Engineer: The target is a putative pre-16S rRNA nuclease from Candidatus Shapirobacteria: MNLLGLDYGKVKIGLAFADGELAEPLKVIYRPDLLEQIAEVCRELKIEKLIMGISEGQSAVKTKEFAITLIDAVGLPIEYQDETLTSQEAVAKMKEVGKRVKDEDAISAALILQGYLDGQSNNITI

The starting design is an 87-residue minibinder: SGFLDEDLEIIEEAYRNPEDAYPAFQSALSHAERLARRYGSRRGMELVERVKRLMREYERGDEAALREIYETLQELYRELREEERRQ

Predicted complex (target, then binder):
């Protein structure tokens, strides 16, 4: 399944990609022109689901408001990933994977997406 | 609308960070050009073309052009906000 991870920010959004069990930093895109850029990435990479990082408070409100407009624009399912589930070990690993991408926001998106993928692997304990 | 006011704030915040300024201004211009065409704004399109000229100068190494791009984008977004109210 082709997944796109998003780290929603005030000026820019980090993007990450996965087609397996390992998330990779992809790039950063800049506001205000987000919907067209995300839609293009979704078409190019044949994305099937979006994973948005979410935290608490007003940031979560802004993220959810954007997600509503994004679902309408791309017609793809969106799931949220709690950003507080990221470990220091995962941060270190992702920096090794993201050596070719120097933007911390793309790395943050990859950490969000990796957290989602790791959580899916662990759900087999049922 | 409230979205154009928020866009002005985003442009201002991006200008404070040298790494973010020019890429954010490229995004802001792309968005503004679509709005100017949608509204049929003659003044908006004049400002779009001015930003494009300044971006060419910036890409040729005229670093001072970055401030002029910023100021012209602010004028462009204010013009578009006024034009939106006429719709």
């Amino acid at each position: 399944m082709n997944l796109l991870g998003l780290d929603y920010g005030k000026v820019k959004i980090g993007l990450a990609f996965a087609d397996g069990e390992l998330a990779e930093p992809l790039k950063v895109i800049y506001r205000p022109d987000l919907l067209e850029q995300i839609a293009e990435v979704c078409r190019e990479l044949k994305i099937e689901k979006l994973i948005m990082g979410i935290s608490e408070g007003q940031s979560a409100v802004k993220t959810k408001e954007f997600a509503i407009t994004l679902i309408d624009a791309v017609g793809l399912p969106i799931e949220y990933q709690d950003e507080t589930l990221t470990s220091q070990e995962a941060v270190a690993k992702m920096k090794e994977v993201g050596k070719r991408v120097k933007d911390e926001d793309a790395i943050s998106a990859a950490l969000i997406l990796q957290g989602y993928l790791d959580g899916q692997s662990n759900n087999i304990t049922i | 609308s409230g979205f154009l006011d928020e866009d002005l704030e985003i442009i201002e915040e991006a200008y404070r960070n040298p790494e973010d300024a020019y890429p954010a201004f490229q995004s802001a211009l792309s968005h503004a050009e679509r709005l100017a065409r949608r509204y049929g704004s003659r003044r908006g399109m004049e400002l779009v073309e001015r930003v494009k000229r300044l971006m060419r100068e910036y890409e040729r190494g005229d670093e001072a052009a970055l401030r002029e791009i910023y100021e012209t984008l602010q004028e462009l977004y204010r013009e578009l906000r006024e034009e939106e109210r006429r719709q």

How does it sit on the target?

Analyst: It has no reliably predicted placement. Every structure and binding verdict here is a prediction drawn from a modeled interface, not a measurement. Each step mutates the best design so far, the incumbent, and is compared with it.

Engineer: Is predicted binding worse or better with Glu6Arg/Ala28Leu?

Analyst: Worse. The pair reverses a charge in the binder's first helix and adds bulk to its second. Neither version docks convincingly, so contacts cannot explain the drop.

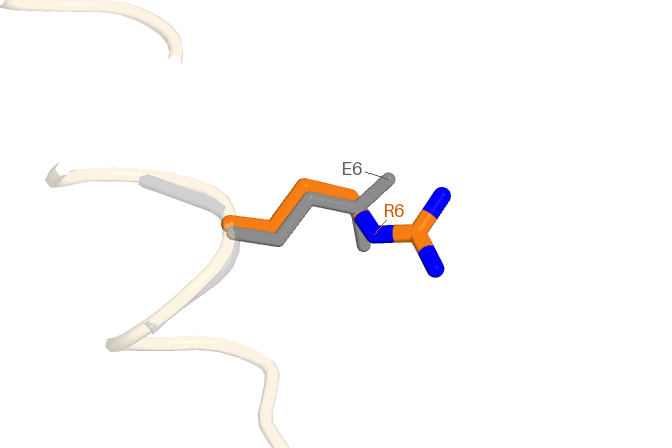
Glu6Arg, with the old binder laid onto the new pose, shows the old side chain in gray and the new in orange; target residues, blue in close-ups, are too distant to draw. The close-ups each come from a single predicted structure, whose polar contacts are dashed; the text counts only contacts that most of the models share.

Engineer: In which direction does Asp7Ser/Arg34Gln push modeled binding?

Analyst: Nowhere; it stays about level. A charged side chain in each of the first two helices becomes neutral and polar. The placement remains uncertain, and the starting design stays.

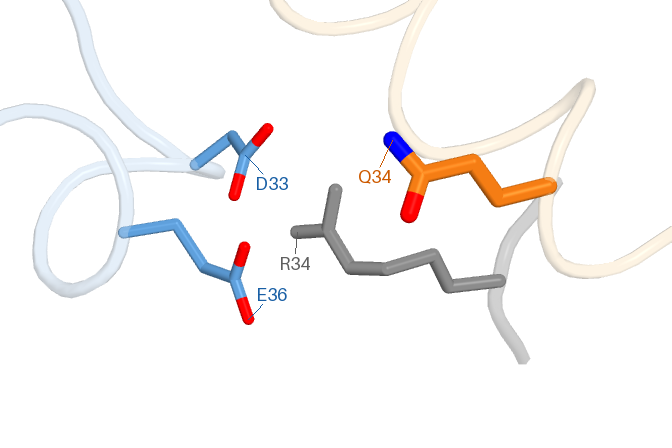
Arg34Gln is shown with target Asp33 and Glu36.

Engineer: Is the Glu19Asn/Ala24Phe variant predicted to be a stronger binder?

Analyst: No, a weaker one. A binder loop loses a negative charge and the second helix gains an aromatic ring, with no dependable pose to show which matters.

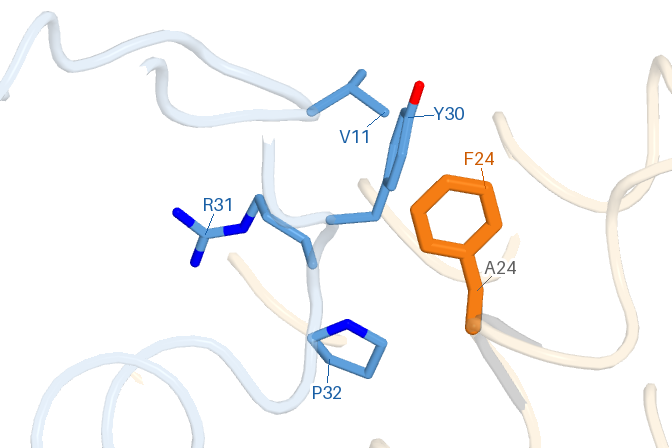
Ala24Phe appears with target Val11, Tyr30, Arg31 and Pro32, the old binder overlaid on the new pose.

Engineer: Is computed binding worse or better with Glu19Arg/Ala28Val?

Analyst: Worse. The loop charge flips, and the second helix takes a branched valine, which generally suits helices less than alanine does. That is only a possible cause, since the docking is still unresolved.

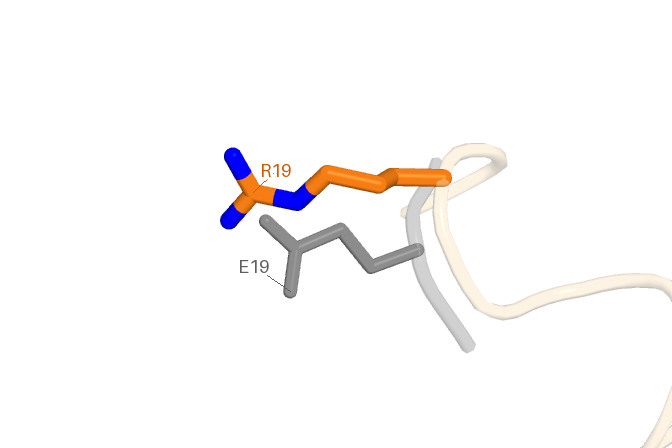
Glu19Arg appears with no target residue nearby, the old binder overlaid on the new pose.

Engineer: Which way does Ile10Ala/Ala14Tyr move predicted binding?

Analyst: Downward. The first helix loses a large hydrophobic side chain at one position and gains a ring a turn later. No trustworthy interface emerges to explain the result.

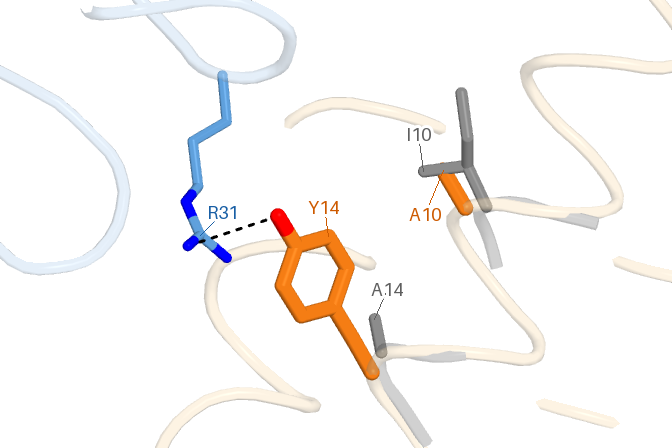
Ile10Ala/Ala14Tyr appears with target Arg31, the old binder overlaid on the new pose.

Engineer: Is Glu6Asp/Ala24Leu expected to bind more strongly?

Analyst: No, more weakly. An acid in the first helix shortens and the second helix gains hydrophobic bulk, again without a settled pose. The starting design is still the incumbent.

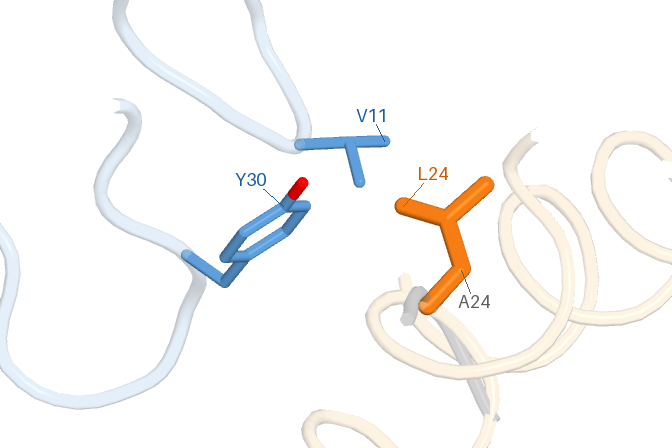
Ala24Leu appears with target Val11 and Tyr30, the old binder overlaid on the new pose.

Engineer: Is modeled binding worse or better with Ala24Met/Ser30Arg?

Analyst: Better, and this becomes the incumbent. The second helix now has a defined place. Its Met24 lies against target Val11 and Tyr30, a nonpolar patch suited to a flexible hydrophobic chain. Its Arg30 only grazes target Asp33 and Gln37, though it brings positive charge near an acid. Methionine may fit where phenylalanine and leucine did not, but each came with a different partner, so the credit cannot be divided.

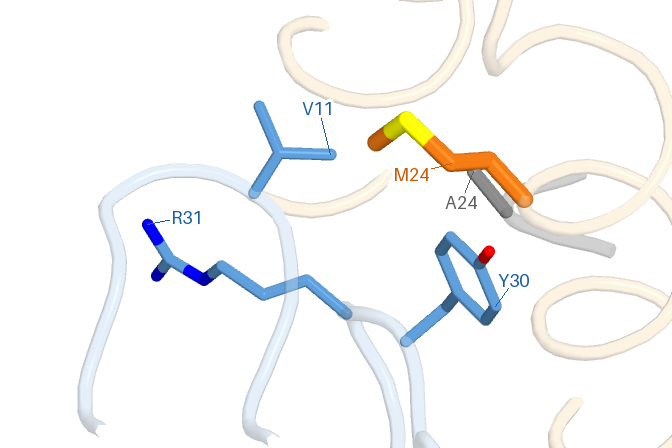
Ala24Met is shown with target Val11, Tyr30 and Arg31.

Engineer: In which direction does Arg16Gln/His31Met push predicted binding?

Analyst: Sharply downward. In the incumbent, Arg16 in the first helix has no lasting contact with the target, while His31 in the second rests against target Asp33. With both replaced, the binder loses its defined placement. Either mutation could be responsible, the first perhaps through the binder's own fold.

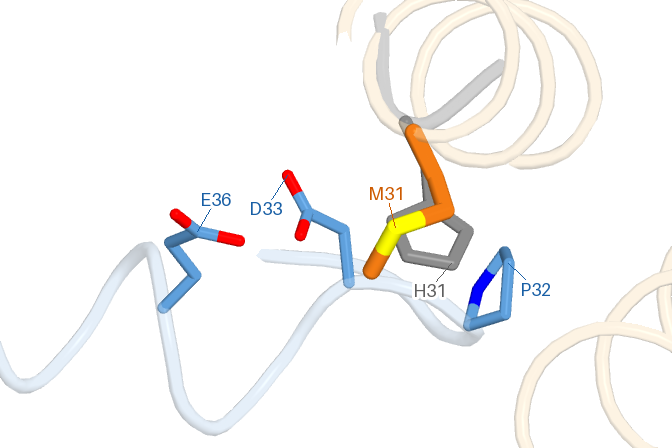
His31Met appears with target Pro32, Asp33 and Glu36, the variant overlaid on the earlier pose.

Engineer: Is the Gly2Ser/Phe3Glu variant a stronger binder in the predictions?

Analyst: Yes, stronger, and both mutations are carried forward. Neither position holds on to the target before or after, so contacts do not explain the gain. Serine and glutamate often suit the beginning of a helix, and might steady the first one here.

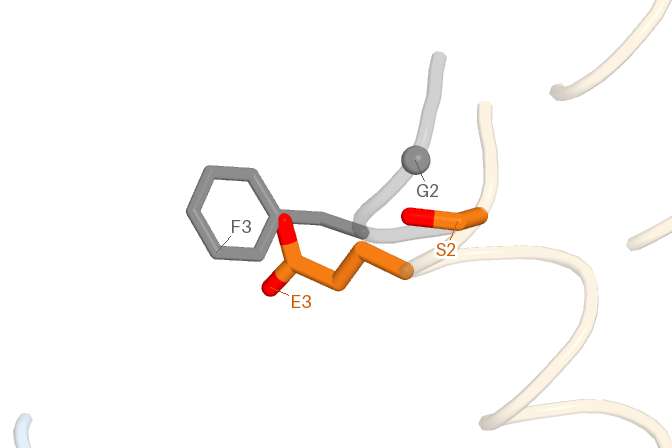
Gly2Ser/Phe3Glu is shown with no target residue close enough to draw.

Engineer: Is computed binding worse or better with Ala28Ser/Arg34Lys?

Analyst: Worse. In the second helix, Ala28 sits against target Pro32, which the more polar serine hardly reaches. Lysine keeps the salt bridges that binder Arg34 makes with target Asp33 and Glu36, but loses the packing against the latter. Binder Asp7 also comes away from target Pro32. This suggests that close fit matters alongside charge.

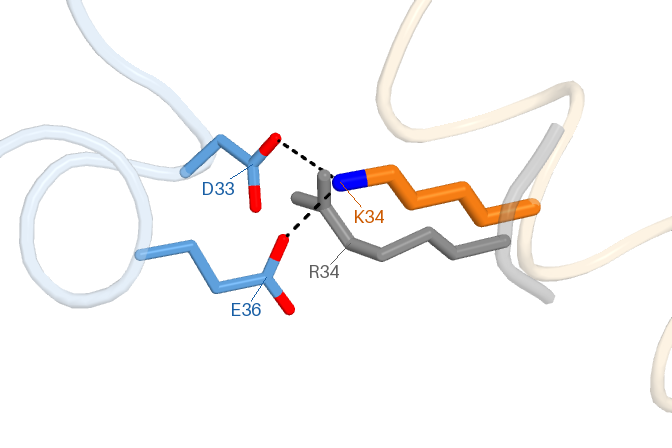
Arg34Lys is shown with target Asp33 and Glu36.

Engineer: Which way does Asp7Ala/His31Met move modeled binding?

Analyst: Upward by a wide margin, giving a new incumbent. Ala7 keeps the first helix against target Pro32 without putting a charge beside that nonpolar ring. Met31 covers target Pro32 and Asp33, where histidine met only the aspartate. Binder Ser27 also gains hydrogen bonds to the backbone of target Arg31 and Asp33, suggesting a snugger seat on that loop. His31Met fared badly alongside Arg16Gln, so its context appears to matter, and neither mutation earns the credit alone.

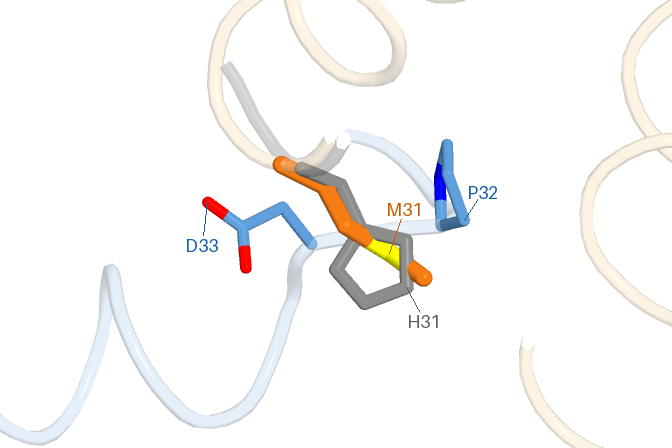
His31Met is shown with target Pro32 and Asp33.

Engineer: Is Ala7Tyr/Ile10Val predicted to bind more strongly?

Analyst: No, far more weakly. Tyr7 loses alanine's contact with target Pro32, although Val10 still meets target Arg31 and Pro32. The first helix seems to shift: its Glu6 now touches target Pro32, and its Glu9 and Glu13 form salt bridges with target Arg31. Meanwhile, binder Ser27 loses its newly gained hydrogen bonds, and binder Arg34 stops resting on target Glu36. The added charge pairs apparently cannot compensate.

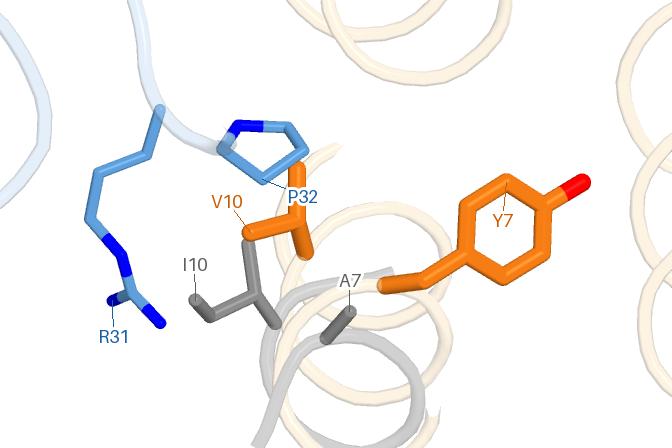
Ala7Tyr/Ile10Val is shown with target Arg31 and Pro32.

Engineer: Is expected binding worse or better with Asp20Glu/Ser27Asn?

Analyst: Much worse. In the binder's loop, Glu20 retains the salt bridge to target Lys12 and contact with target Tyr30, but leaves target Val11. In the second helix, Asn27 bonds to the target backbone only at Tyr30, where serine also reached Arg31 and Asp33. Binder Ala7, Arg30 and Arg34 lose packing too. Both replacements are longer, so they may hold the surfaces apart.

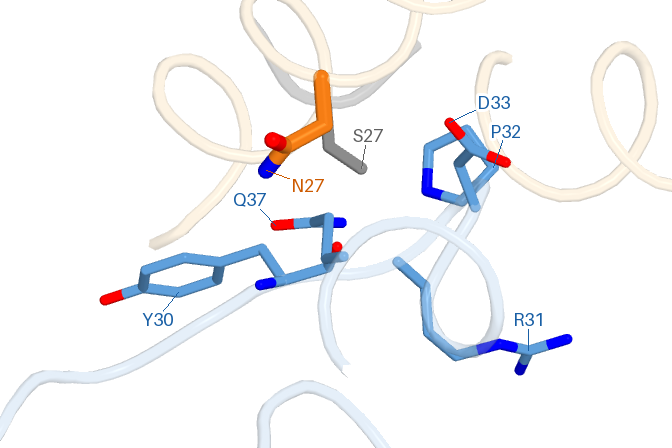
Ser27Asn is shown with target Tyr30, Arg31, Pro32, Asp33 and Gln37.

Engineer: In which direction does Ala7Ser/Met24Gln push computed binding?

Analyst: Downward. Ser7 still touches target Pro32, and Gln24 keeps target Val11 and Tyr30 while adding packing and a hydrogen bond with target Arg31. Binder Glu13 pairs with that arginine too. However, binder Ser27 loses its bonds to the backbone of target Arg31 and Asp33, and binder Arg30 loses its salt bridge to target Asp33. Polar groups on these nonpolar patches may draw the binder into a poorer position.

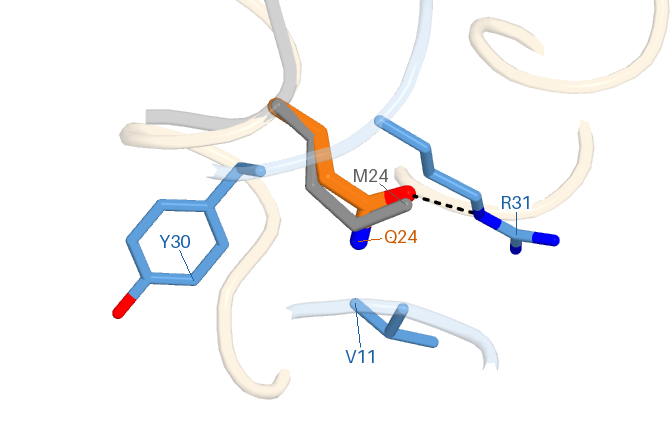
Met24Gln is shown with target Val11, Tyr30 and Arg31.

Engineer: Is the Ser27Asp/Arg34Ala variant a stronger binder as modeled?

Analyst: No, it is far weaker and has no reliable placement. Aspartate cannot donate hydrogen bonds to the target backbone as serine's hydroxyl can, and it brings negative charge near target Asp33. Alanine removes the side chain that bridged to that same acid and leaned on target Glu36. Either change could plausibly unseat the binder.

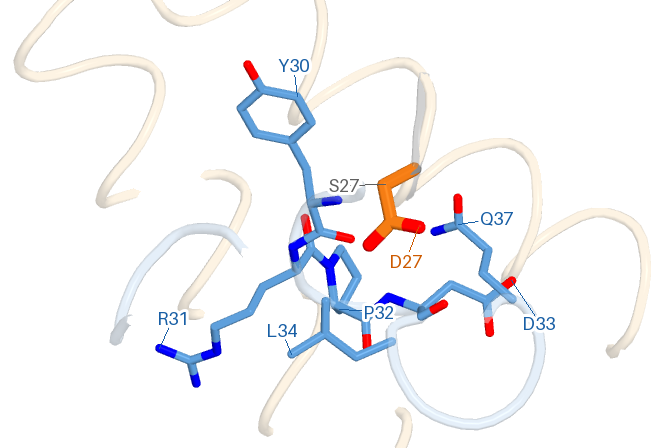
Ser27Asp appears with target Tyr30 through Leu34 and Gln37, the variant overlaid on the earlier pose.

Engineer: Is predicted binding worse or better with Asp20Tyr/Met31Lys?

Analyst: Far worse, and the docking becomes uncertain. Tyrosine removes the charge that paired with target Lys12. Lysine might seem a good partner for target Asp33, but it replaces a methionine that also covers target Pro32, where a nonpolar chain probably fits better.

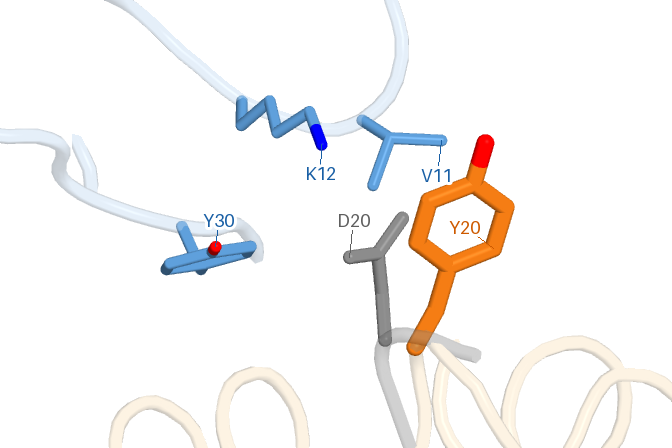
Asp20Tyr appears with target Val11, Lys12 and Tyr30, the variant overlaid on the earlier pose.

Engineer: Which way does Met24Ala/Met31Glu move expected binding?

Analyst: Steeply downward, leaving no convincing pose. Alanine is probably too short to cover target Val11 and Tyr30, while glutamate puts an acid where methionine lay against target Pro32 and Asp33. Lost hydrophobic contact and charge repulsion are both reasonable explanations.

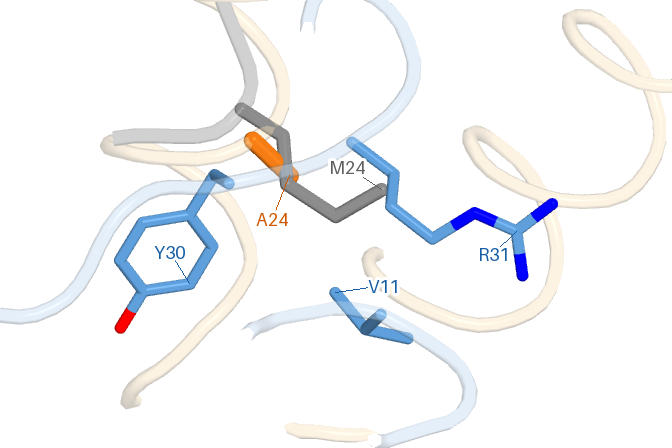
Met24Ala is shown with target Val11, Tyr30 and Arg31.

Engineer: Is Ile10Met/Ser27Gly computed to be a stronger binder?

Analyst: No, a much weaker one, without a settled placement. Methionine changes the shape of the side chain that met target Arg31 and Pro32. Glycine removes the hydroxyl that bonded to the target backbone, and it may also loosen the second helix.

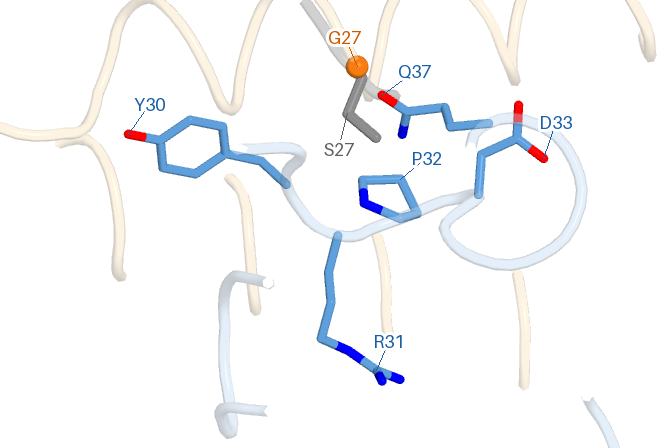
Ser27Gly is shown with target Tyr30, Arg31, Pro32, Asp33 and Gln37.

Engineer: Is modeled binding worse or better with Arg30Ser/Met31Tyr?

Analyst: Far worse. The incumbent's Arg30 forms salt bridges with target Asp33 and Glu40 and lies along target Gln37, and serine keeps none of this. Tyr31 still covers target Pro32 and Asp33, but binder Ser27 loses its bonds to the backbone of target Arg31 and Asp33. The missing charge, the bulkier ring or both could be responsible.

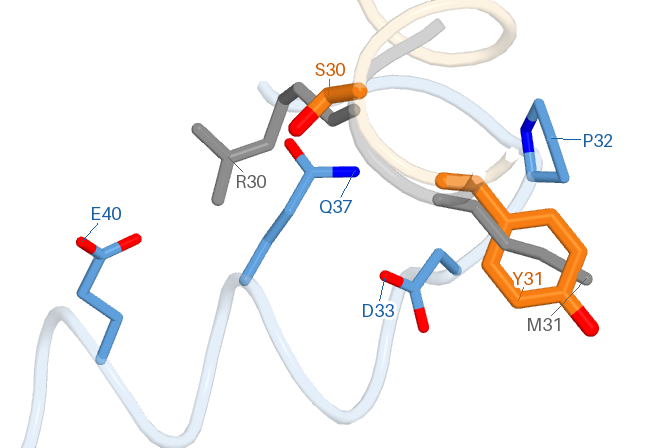
Arg30Ser/Met31Tyr is shown with target Pro32, Asp33, Gln37 and Glu40.

Engineer: Which design is best overall?

Analyst: The one carrying Gly2Ser/Phe3Glu/Asp7Ala/Ala24Met/Ser30Arg/His31Met. It has a confidently modeled interface and is predicted to bind far better than the start.

Its sequence is: SSELDEALEIIEEAYRNPEDAYPMFQSALRMAERLARRYGSRRGMELVERVKRLMREYERGDEAALREIYETLQELYRELREEERRQ

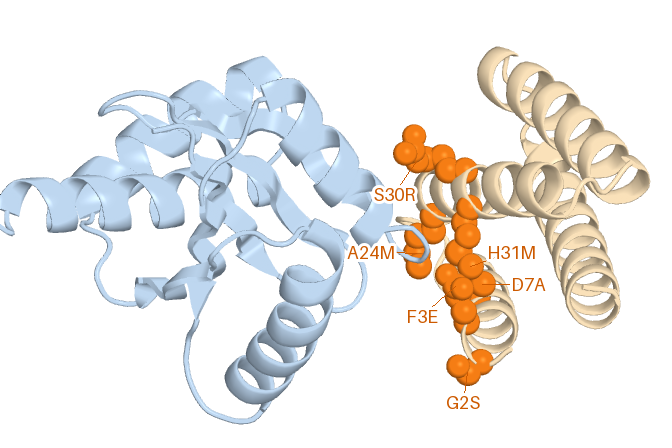
The whole final complex shows the target in pale blue and the binder in pale orange, with side chains that differ from the start as orange spheres.

Engineer: What does this target want from a binder?

Analyst: The predictions favor a helix seated closely against target Tyr30 through Asp33, with a small hydroxyl side chain, binder Ser27, bonding to the backbone there. Nonpolar contacts surround it. Binder Ala7, Ile10, Ala28 and Met31 gather around target Pro32, while binder Pro23 and Met24 meet target Tyr30, the methionine also reaching target Val11. Complementary charges flank this center: binder Asp20 faces target Lys12, and binder Arg30 and Arg34 face the target's acidic Asp33, Glu36 and Glu40.

The predictions disfavor replacing binder Ser27, putting a large ring at binder position 7, shrinking Met24 or making it polar, placing a charge at binder position 31, or giving up either interface arginine. Because the mutations come in pairs, these individual preferences are inferences. Even so, the variants that gain salt bridges to target Arg31 while losing backbone hydrogen bonds are predicted to bind less well, which argues for preserving the close central fit before adding contacts around it.